Student: The target is NrdH-redoxin from Actinomycetes: MTLIRKPGCHLCDDAGAVVERVCAEVGAAWEERDITQDEELHRTYWEQIPVVLVDGVQHTFWRVDPDRLRRALTG

The starting design is an antibody Fv, numbered sequentially along each chain: VH: QVQLVQSGSEVKKPGASVTVSCKASGYTFTDNYMHWVRQAPGQGLEWIGWIHIDDDDTNYGQKFEDRVSMTRETSISTAYMELRSLRSDDTAVYYCLTRMIDGDEYEAYWGQGTLVTVSS VL: DIQMTQSPSTLSASVGDRVTITCRASQTIDDYLAWYQQKPGKAPNILIYKASNLANGVPARFSGGGSGTEFTLTISGLQPDDFATYYCQQYYNTTLTFGQGTKVEIK

Computed backbone of the complex, before any changes:
Amino acid sequence: MTLIRKPGCHLCDDAGAVVERVCAEVGAAWEERDITQDEELHRTYWEQIPVVLVDGVQHTFWRVDPDRLRRALTG
Amino acid sequence: QVQLVQSGSEVKKPGASVTVSCKASGYTFTDNYMHWVRQAPGQGLEWIGWIHIDDDDTNYGQKFEDRVSMTRETSISTAYMELRSLRSDDTAVYYCLTRMIDGDEYEAYWGQGTLVTVSS
Amino acid sequence: DIQMTQSPSTLSASVGDRVTITCRASQTIDDYLAWYQQKPGKAPNILIYKASNLANGVPARFSGGGSGTEFTLTISGLQPDDFATYYCQQYYNTTLTFGQGTKVEIK
Repeated sequence: MTLIRKPGCHLCDDAGAVVERVCAEVGAAWEERDITQDEELHRTYWEQIPVVLVDGVQHTFWRVDPDRLRRALTG
Repeated sequence: QVQLVQSGSEVKKPGASVTVSCKASGYTFTDNYMHWVRQAPGQGLEWIGWIHIDDDDTNYGQKFEDRVSMTRETSISTAYMELRSLRSDDTAVYYCLTRMIDGDEYEAYWGQGTLVTVSS
Repeated sequence: DIQMTQSPSTLSASVGDRVTITCRASQTIDDYLAWYQQKPGKAPNILIYKASNLANGVPARFSGGGSGTEFTLTISGLQPDDFATYYCQQYYNTTLTFGQGTKVEIK
């Protein structure tokens, strides 16, 4: 699972908290990617951040529903 | 439904400043970016800049960088664009614009426009 | 900065005609290209995004094509409601650039 974000983003902090909690519950690994460190990520996602990818496929953007994410990770 | 409602028309003298407001409804205001675009009479569309509502981050077109300020008041879901040191060639209709990009779906919502006239 | 050039600037056509508008970018923008329709006194409406995808509610007579630096908007079977000004707009980077517009007029 990947969280795509930028520094200073409050929505990204909120999404990160949900992702961290749900991934800990289900035993899933996750990582963060900073769009300011990668020009292609920036171009693709800058207006949608934060973005959550599950197995490289976009799961959601802006806000994360913990139940929906849990189902995507365990289903 | 997403709606952007802008403040009324303005008449200004050269050297003055103008502030245009854009009140958003129908979505969570802090989720998205707000863009500002203008159109001089008989001319094309010109992007001015954007503000990220969540964190107050801004990006202005180079032409406007030293004269424009974009702000927002989240408690009333309203974005603002201030243009300073007005010249006659700043006469234009000013639009706010938000875009909704959801995977491969794309929506664009424009305000109704605000005419700013700069004349002696 | 990325410049967008439309041609023609003005196009005269009749109802039922097939018309094509061209947009060229000064550098590759992959497929990050939108088309807007604007009628006098109104805000623009989006027609096409990602070069070829029809926006919701847009009639099927509109189609978009191209990638990289060359793009087209085609209207197959022009209707009275289609006489308007059309703008291409790139969104490849965090700045937006519009073409200068193409006015489609009744012949």

How does it sit?

Tutor: Heavy CDR-H1 lies against target Trp46, Glu47, Trp62 and Arg63, while CDR-H2 surrounds Lys6 and CDR-H3 reaches Glu47, Gln48 and Phe61. The light chain meets target His42, Arg43 and Trp46. These structures are computed rather than measured, and each mutation's effect is inferred from how a model rates the interface.

Student: The first trial is heavy p.Met100Tyr, in CDR-H3, where methionine only grazes target Trp62. What happens?

Tutor: Predicted binding is stronger, and this becomes the working design. Tyrosine rests against target Phe61 and Trp62, so its broad ring probably covers an aromatic patch that methionine leaves underused.

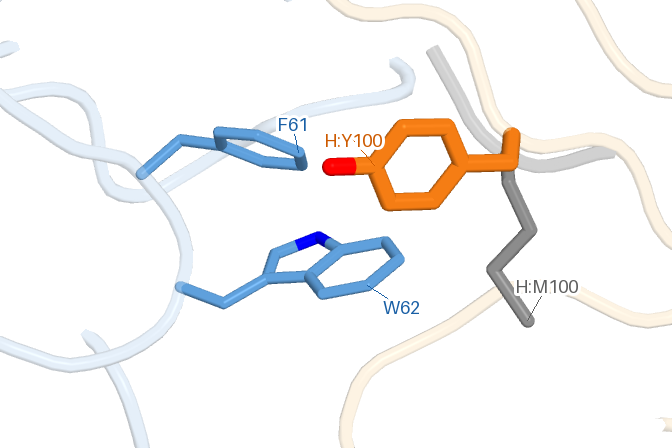
Heavy p.Met100Tyr beside Phe61 and Trp62, with the old side chain gray, the new one orange and target residues blue. Each close-up shows one of several predicted models, with close polar atoms joined by dashes; some don't hold up in repeat predictions, and the text doesn't count them.

Student: Light Tyr92, in CDR-L3, lies against target Arg43 and hydrogen-bonds to it. What about p.Tyr92Phe?

Tutor: It is predicted to be damaging. The ring still touches Arg43, but the side-chain hydrogen bond goes, suggesting that the hydroxyl contributes.

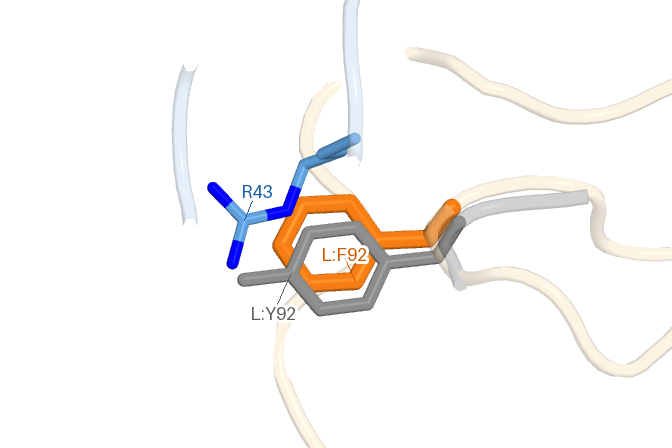
Light p.Tyr92Phe beside target Arg43.

Student: And light p.Tyr92Arg, replacing that same partner of Arg43?

Tutor: By the model, it is less likely to bind. Arginine keeps contact but brings two positive charges close together, where they probably repel.

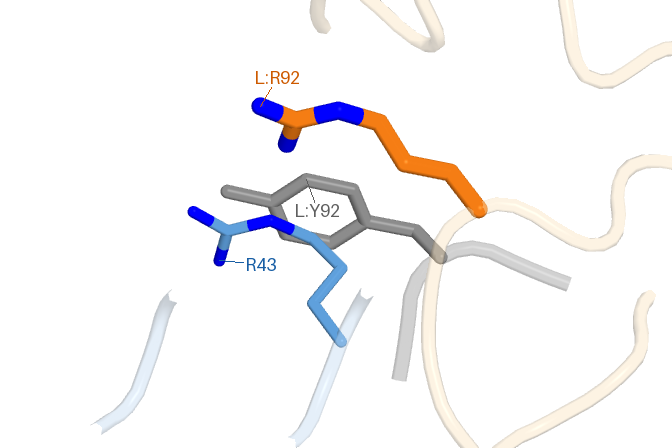
Light p.Tyr92Arg with target Arg43.

Student: Heavy Tyr33, in CDR-H1, touches target Trp46 and Glu47 and hydrogen-bonds to Lys6 and the Trp46 backbone. What does p.Tyr33Phe do?

Tutor: It is predicted to be tolerated, though it is not kept. Both hydrogen bonds vanish, the ring's contacts remain, and heavy His52 now touches target Ile49. The ring may matter more than the hydroxyl here.

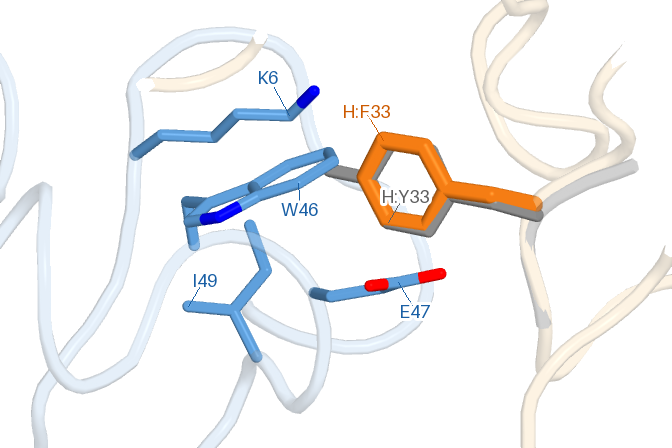
Heavy p.Tyr33Phe among target Lys6, Trp46, Glu47 and Ile49.

Student: How does light p.Tyr92Asp fare, swapping the ring against Arg43 for an acid?

Tutor: Predicted binding is weaker. Asp92 and light Asp30 both form salt bridges with Arg43, but these apparently cannot replace tyrosine's packing and hydrogen bond.

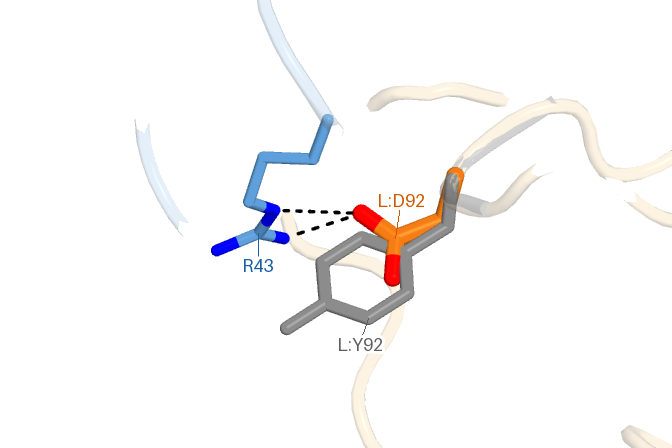
Light p.Tyr92Asp next to target Arg43.

Student: And a longer acid facing Arg43, light p.Tyr92Glu?

Tutor: That is predicted to destabilize the complex greatly, so Tyr92 stays. Glutamate lies against Arg43 and forms a salt bridge, as does light Asp30. Opposite charge seems insufficient, though the contacts don't explain why it fares worse than aspartate.

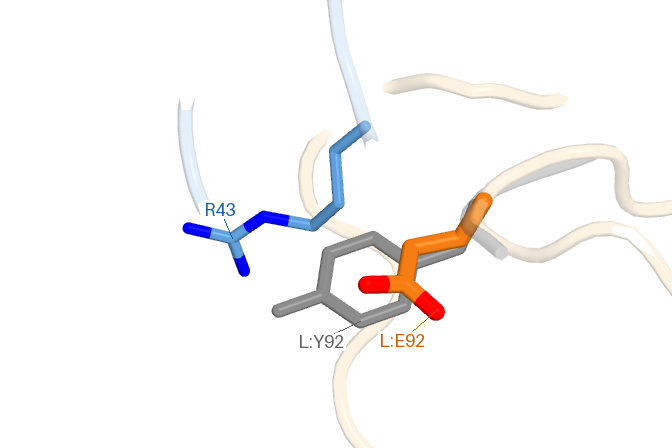
Light p.Tyr92Glu and target Arg43.

Student: What about heavy p.Tyr33His, replacing the tyrosine that meets Lys6, Trp46 and Glu47?

Tutor: Predicted binding is about unchanged, and tyrosine is retained. Histidine loses the hydrogen bonds but touches Trp46 and Glu47, so another flat ring seems adequate. Light Tyr32's contact and light Tyr92's side-chain hydrogen bond with Arg43 also disappear, so that bond may not always be needed.

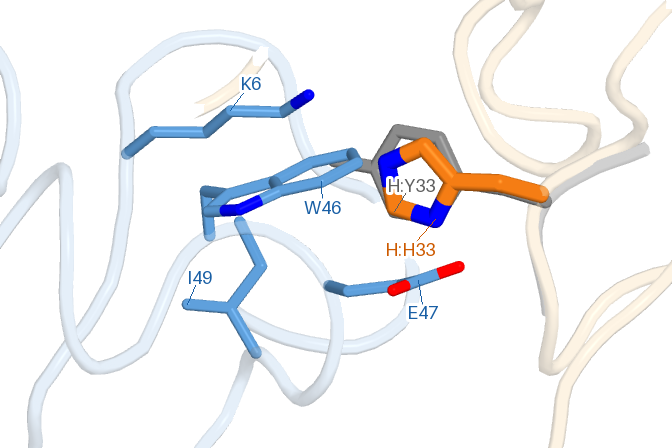
Heavy p.Tyr33His with target Lys6, Trp46, Glu47 and Ile49.

Student: Heavy Thr28, in CDR-H1, just brushes target Arg63. What comes of p.Thr28Gln?

Tutor: The model sees little difference, and it is not adopted. Glutamine also hardly reaches Arg63, probably because this position is peripheral.

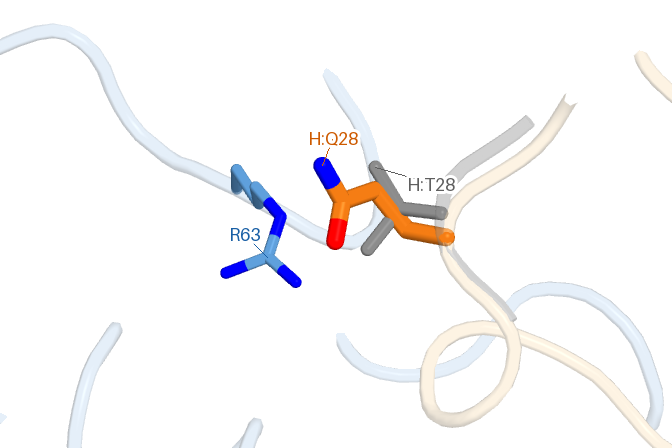
Heavy p.Thr28Gln near target Arg63.

Student: And heavy p.Tyr33Ala, trimming the side chain that sits against Trp46 and Glu47?

Tutor: By the model, it is far less likely to bind. No reliable arrangement emerges, so contacts cannot be read, but a methyl group presumably leaves the ring's space empty.

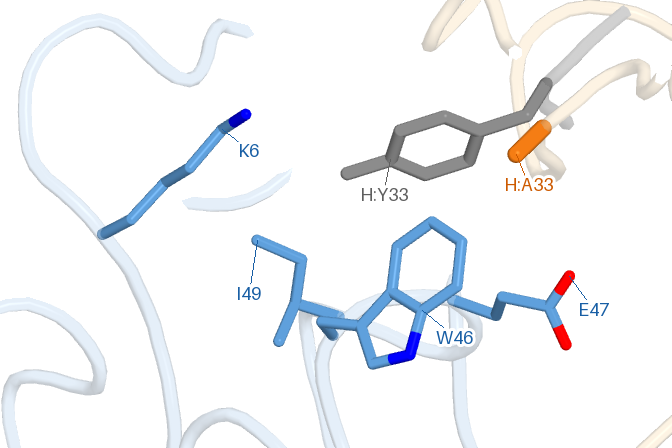
Heavy p.Tyr33Ala amid target Lys6, Trp46, Glu47 and Ile49.

Student: Light Thr94, in CDR-L3, touches target His42 and Trp46. How does p.Thr94Asp do?

Tutor: It is predicted to be advantageous and joins heavy Tyr100 in the working design. Aspartate keeps both contacts and adds a hydrogen bond to His42, plausibly because a carboxylate is a good acceptor.

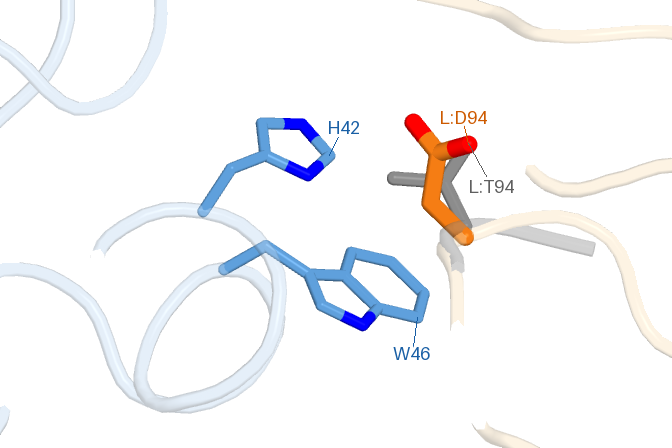
Light p.Thr94Asp beside target His42 and Trp46.

Student: What about heavy p.Tyr33Trp, where tyrosine contacts Lys6, Trp46 and Glu47?

Tutor: This is predicted to stabilize the complex and is carried forward. Tryptophan gives up the hydrogen bonds but covers Trp46, Glu47 and now Ile49. Its larger ring probably fills the site more completely.

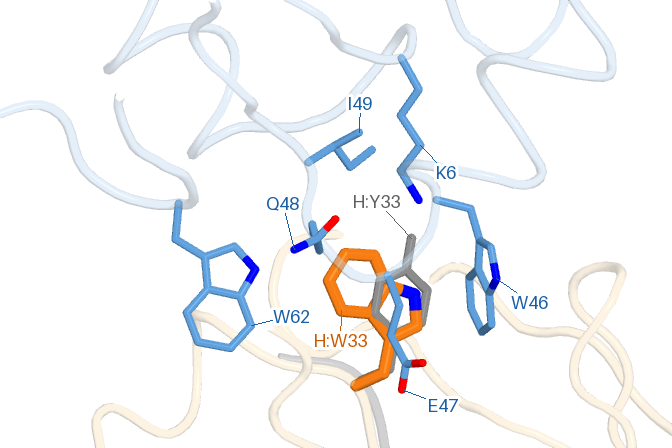
Heavy p.Tyr33Trp with target Lys6, Trp46, Glu47 and Ile49.

Student: Heavy Ile101, in CDR-H3, makes a backbone hydrogen bond to target Gln48. What follows from p.Ile101His?

Tutor: Predicted binding is much weaker. Histidine keeps that bond, lies against Gln48 and adds a hydrogen bond to Glu47, so the contacts don't explain the loss.

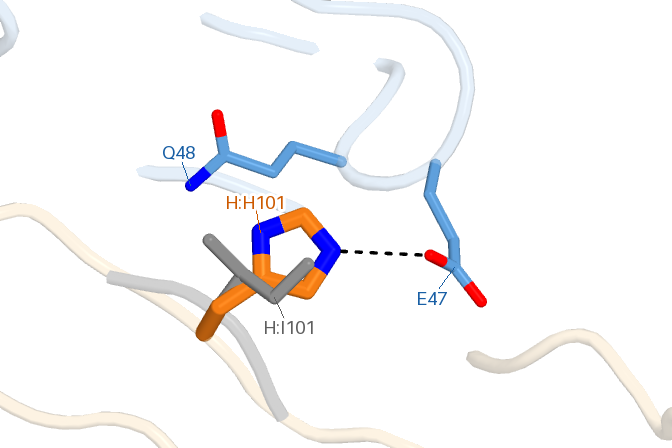
Heavy p.Ile101His beside target Glu47 and Gln48.

Student: Heavy Tyr100 rests on target Phe61 and Trp62. And p.Tyr100Asp?

Tutor: It is predicted to be severely damaging, and the model cannot place the antibody with confidence. A small charged group probably suits this aromatic patch much less than methionine or tyrosine.

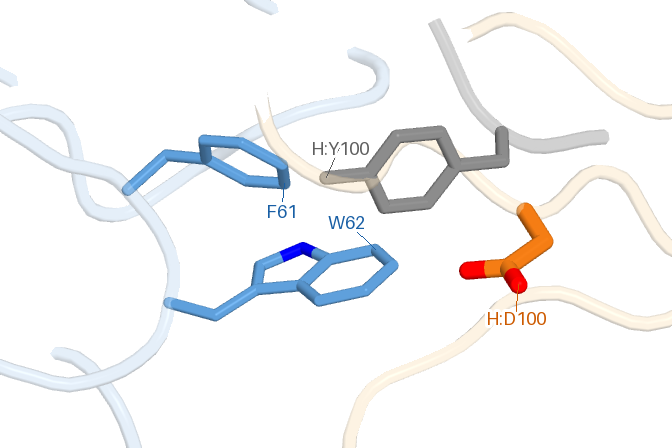
Heavy p.Tyr100Asp near target Phe61 and Trp62.

Student: Heavy Asp57, in CDR-H2, forms a salt bridge with target Lys6. What does p.Asp57Asn do?

Tutor: The design becomes much less likely to bind, by the model. Asparagine scarcely meets Lys6. Since the two side chains have similar shapes, the charge is probably what counts.

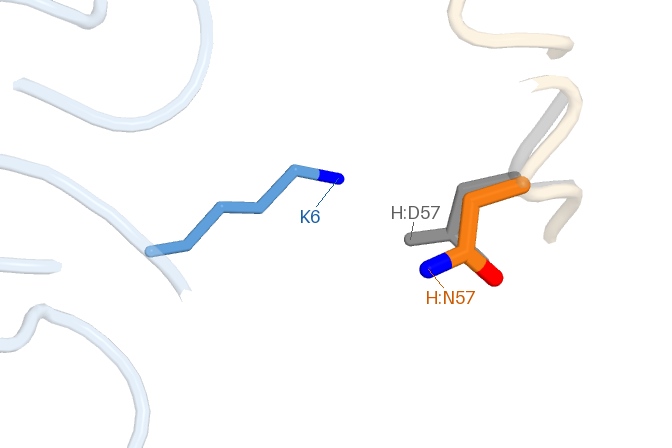
Heavy p.Asp57Asn beside target Lys6.

Student: Heavy Trp33 covers target Trp46, Glu47 and Ile49. How about p.Trp33Ile?

Tutor: A large destabilization of the complex is predicted. Isoleucine touches Trp46 and Glu47 but misses Ile49. Phenylalanine and histidine are tolerated in place of tyrosine with those same two contacts, so a flat ring seems to matter beyond hydrophobicity.

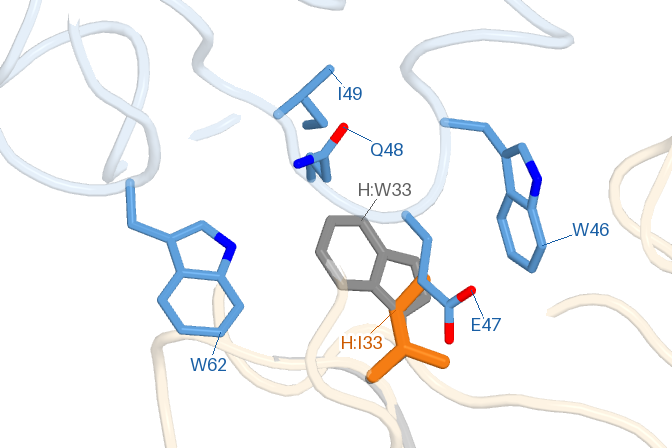
Heavy p.Trp33Ile among target Trp46, Glu47 and Ile49.

Student: Heavy Asp31, in CDR-H1, touches target Trp62 and Arg63, with a backbone hydrogen bond to the first and a salt bridge to the second. What about p.Asp31Asn?

Tutor: Predicted binding is far weaker. Asparagine preserves the Trp62 interactions but loses Arg63, again pointing to the charge.

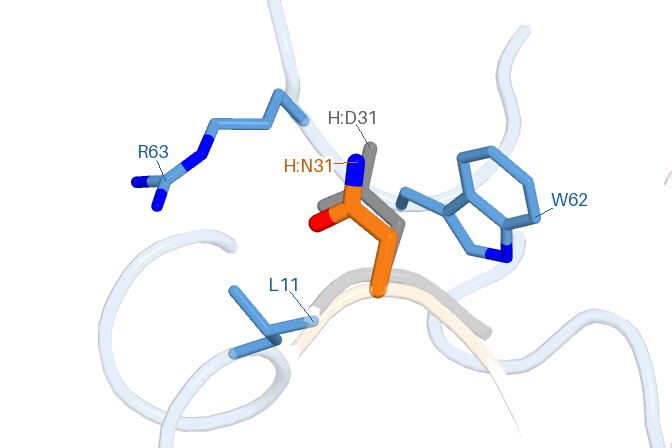
Heavy p.Asp31Asn with target Trp62 and Arg63.

Student: Heavy Asn32, also in CDR-H1, lies against target Trp62. And p.Asn32Asp?

Tutor: It is predicted to be very damaging. Aspartate holds no consistent contact with the target, perhaps because a charge is unwelcome beside that ring.

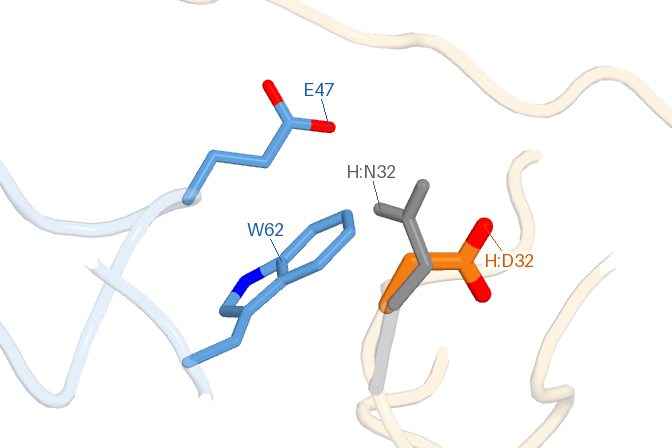
Heavy p.Asn32Asp near target Glu47 and Trp62.

Student: Which design comes out best overall?

Tutor: The one carrying heavy p.Met100Tyr, heavy p.Tyr33Trp and light p.Thr94Asp: VH: QVQLVQSGSEVKKPGASVTVSCKASGYTFTDNWMHWVRQAPGQGLEWIGWIHIDDDDTNYGQKFEDRVSMTRETSISTAYMELRSLRSDDTAVYYCLTRYIDGDEYEAYWGQGTLVTVSS VL: DIQMTQSPSTLSASVGDRVTITCRASQTIDDYLAWYQQKPGKAPNILIYKASNLANGVPARFSGGGSGTEFTLTISGLQPDDFATYYCQQYYNDTLTFGQGTKVEIK

By the model, it is far more likely to bind than the start, and its interface is confidently predicted. Light Asp94 still touches His42 and Trp46, but its hydrogen bond is absent here, leaving the reason for its benefit uncertain.

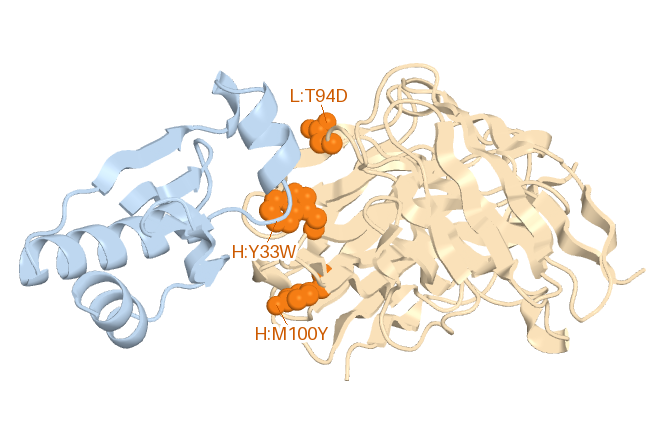
The whole final complex, with the target pale blue, the binder pale orange and side chains that differ from the start as orange spheres.

Student: So what does this target want from a binder?

Tutor: The predictions favor aromatic rings at three positions: tryptophan at heavy 33 against target Trp46, Glu47 and Ile49, tyrosine at heavy 100 against Phe61 and Trp62, and tyrosine at light 92 against Arg43. They favor aspartate at heavy 31 and 57, paired with target Arg63 and Lys6, and at light 94 beside His42. Heavy Asn32 and Ile101 are best kept, while heavy 28 appears to matter little.

They argue against alanine or isoleucine at heavy 33, aspartate at heavy 32 or 100, histidine at heavy 101, neutralizing heavy Asp31 or Asp57, and either charge at light 92. An extra salt bridge or hydrogen bond does not by itself mean stronger predicted binding.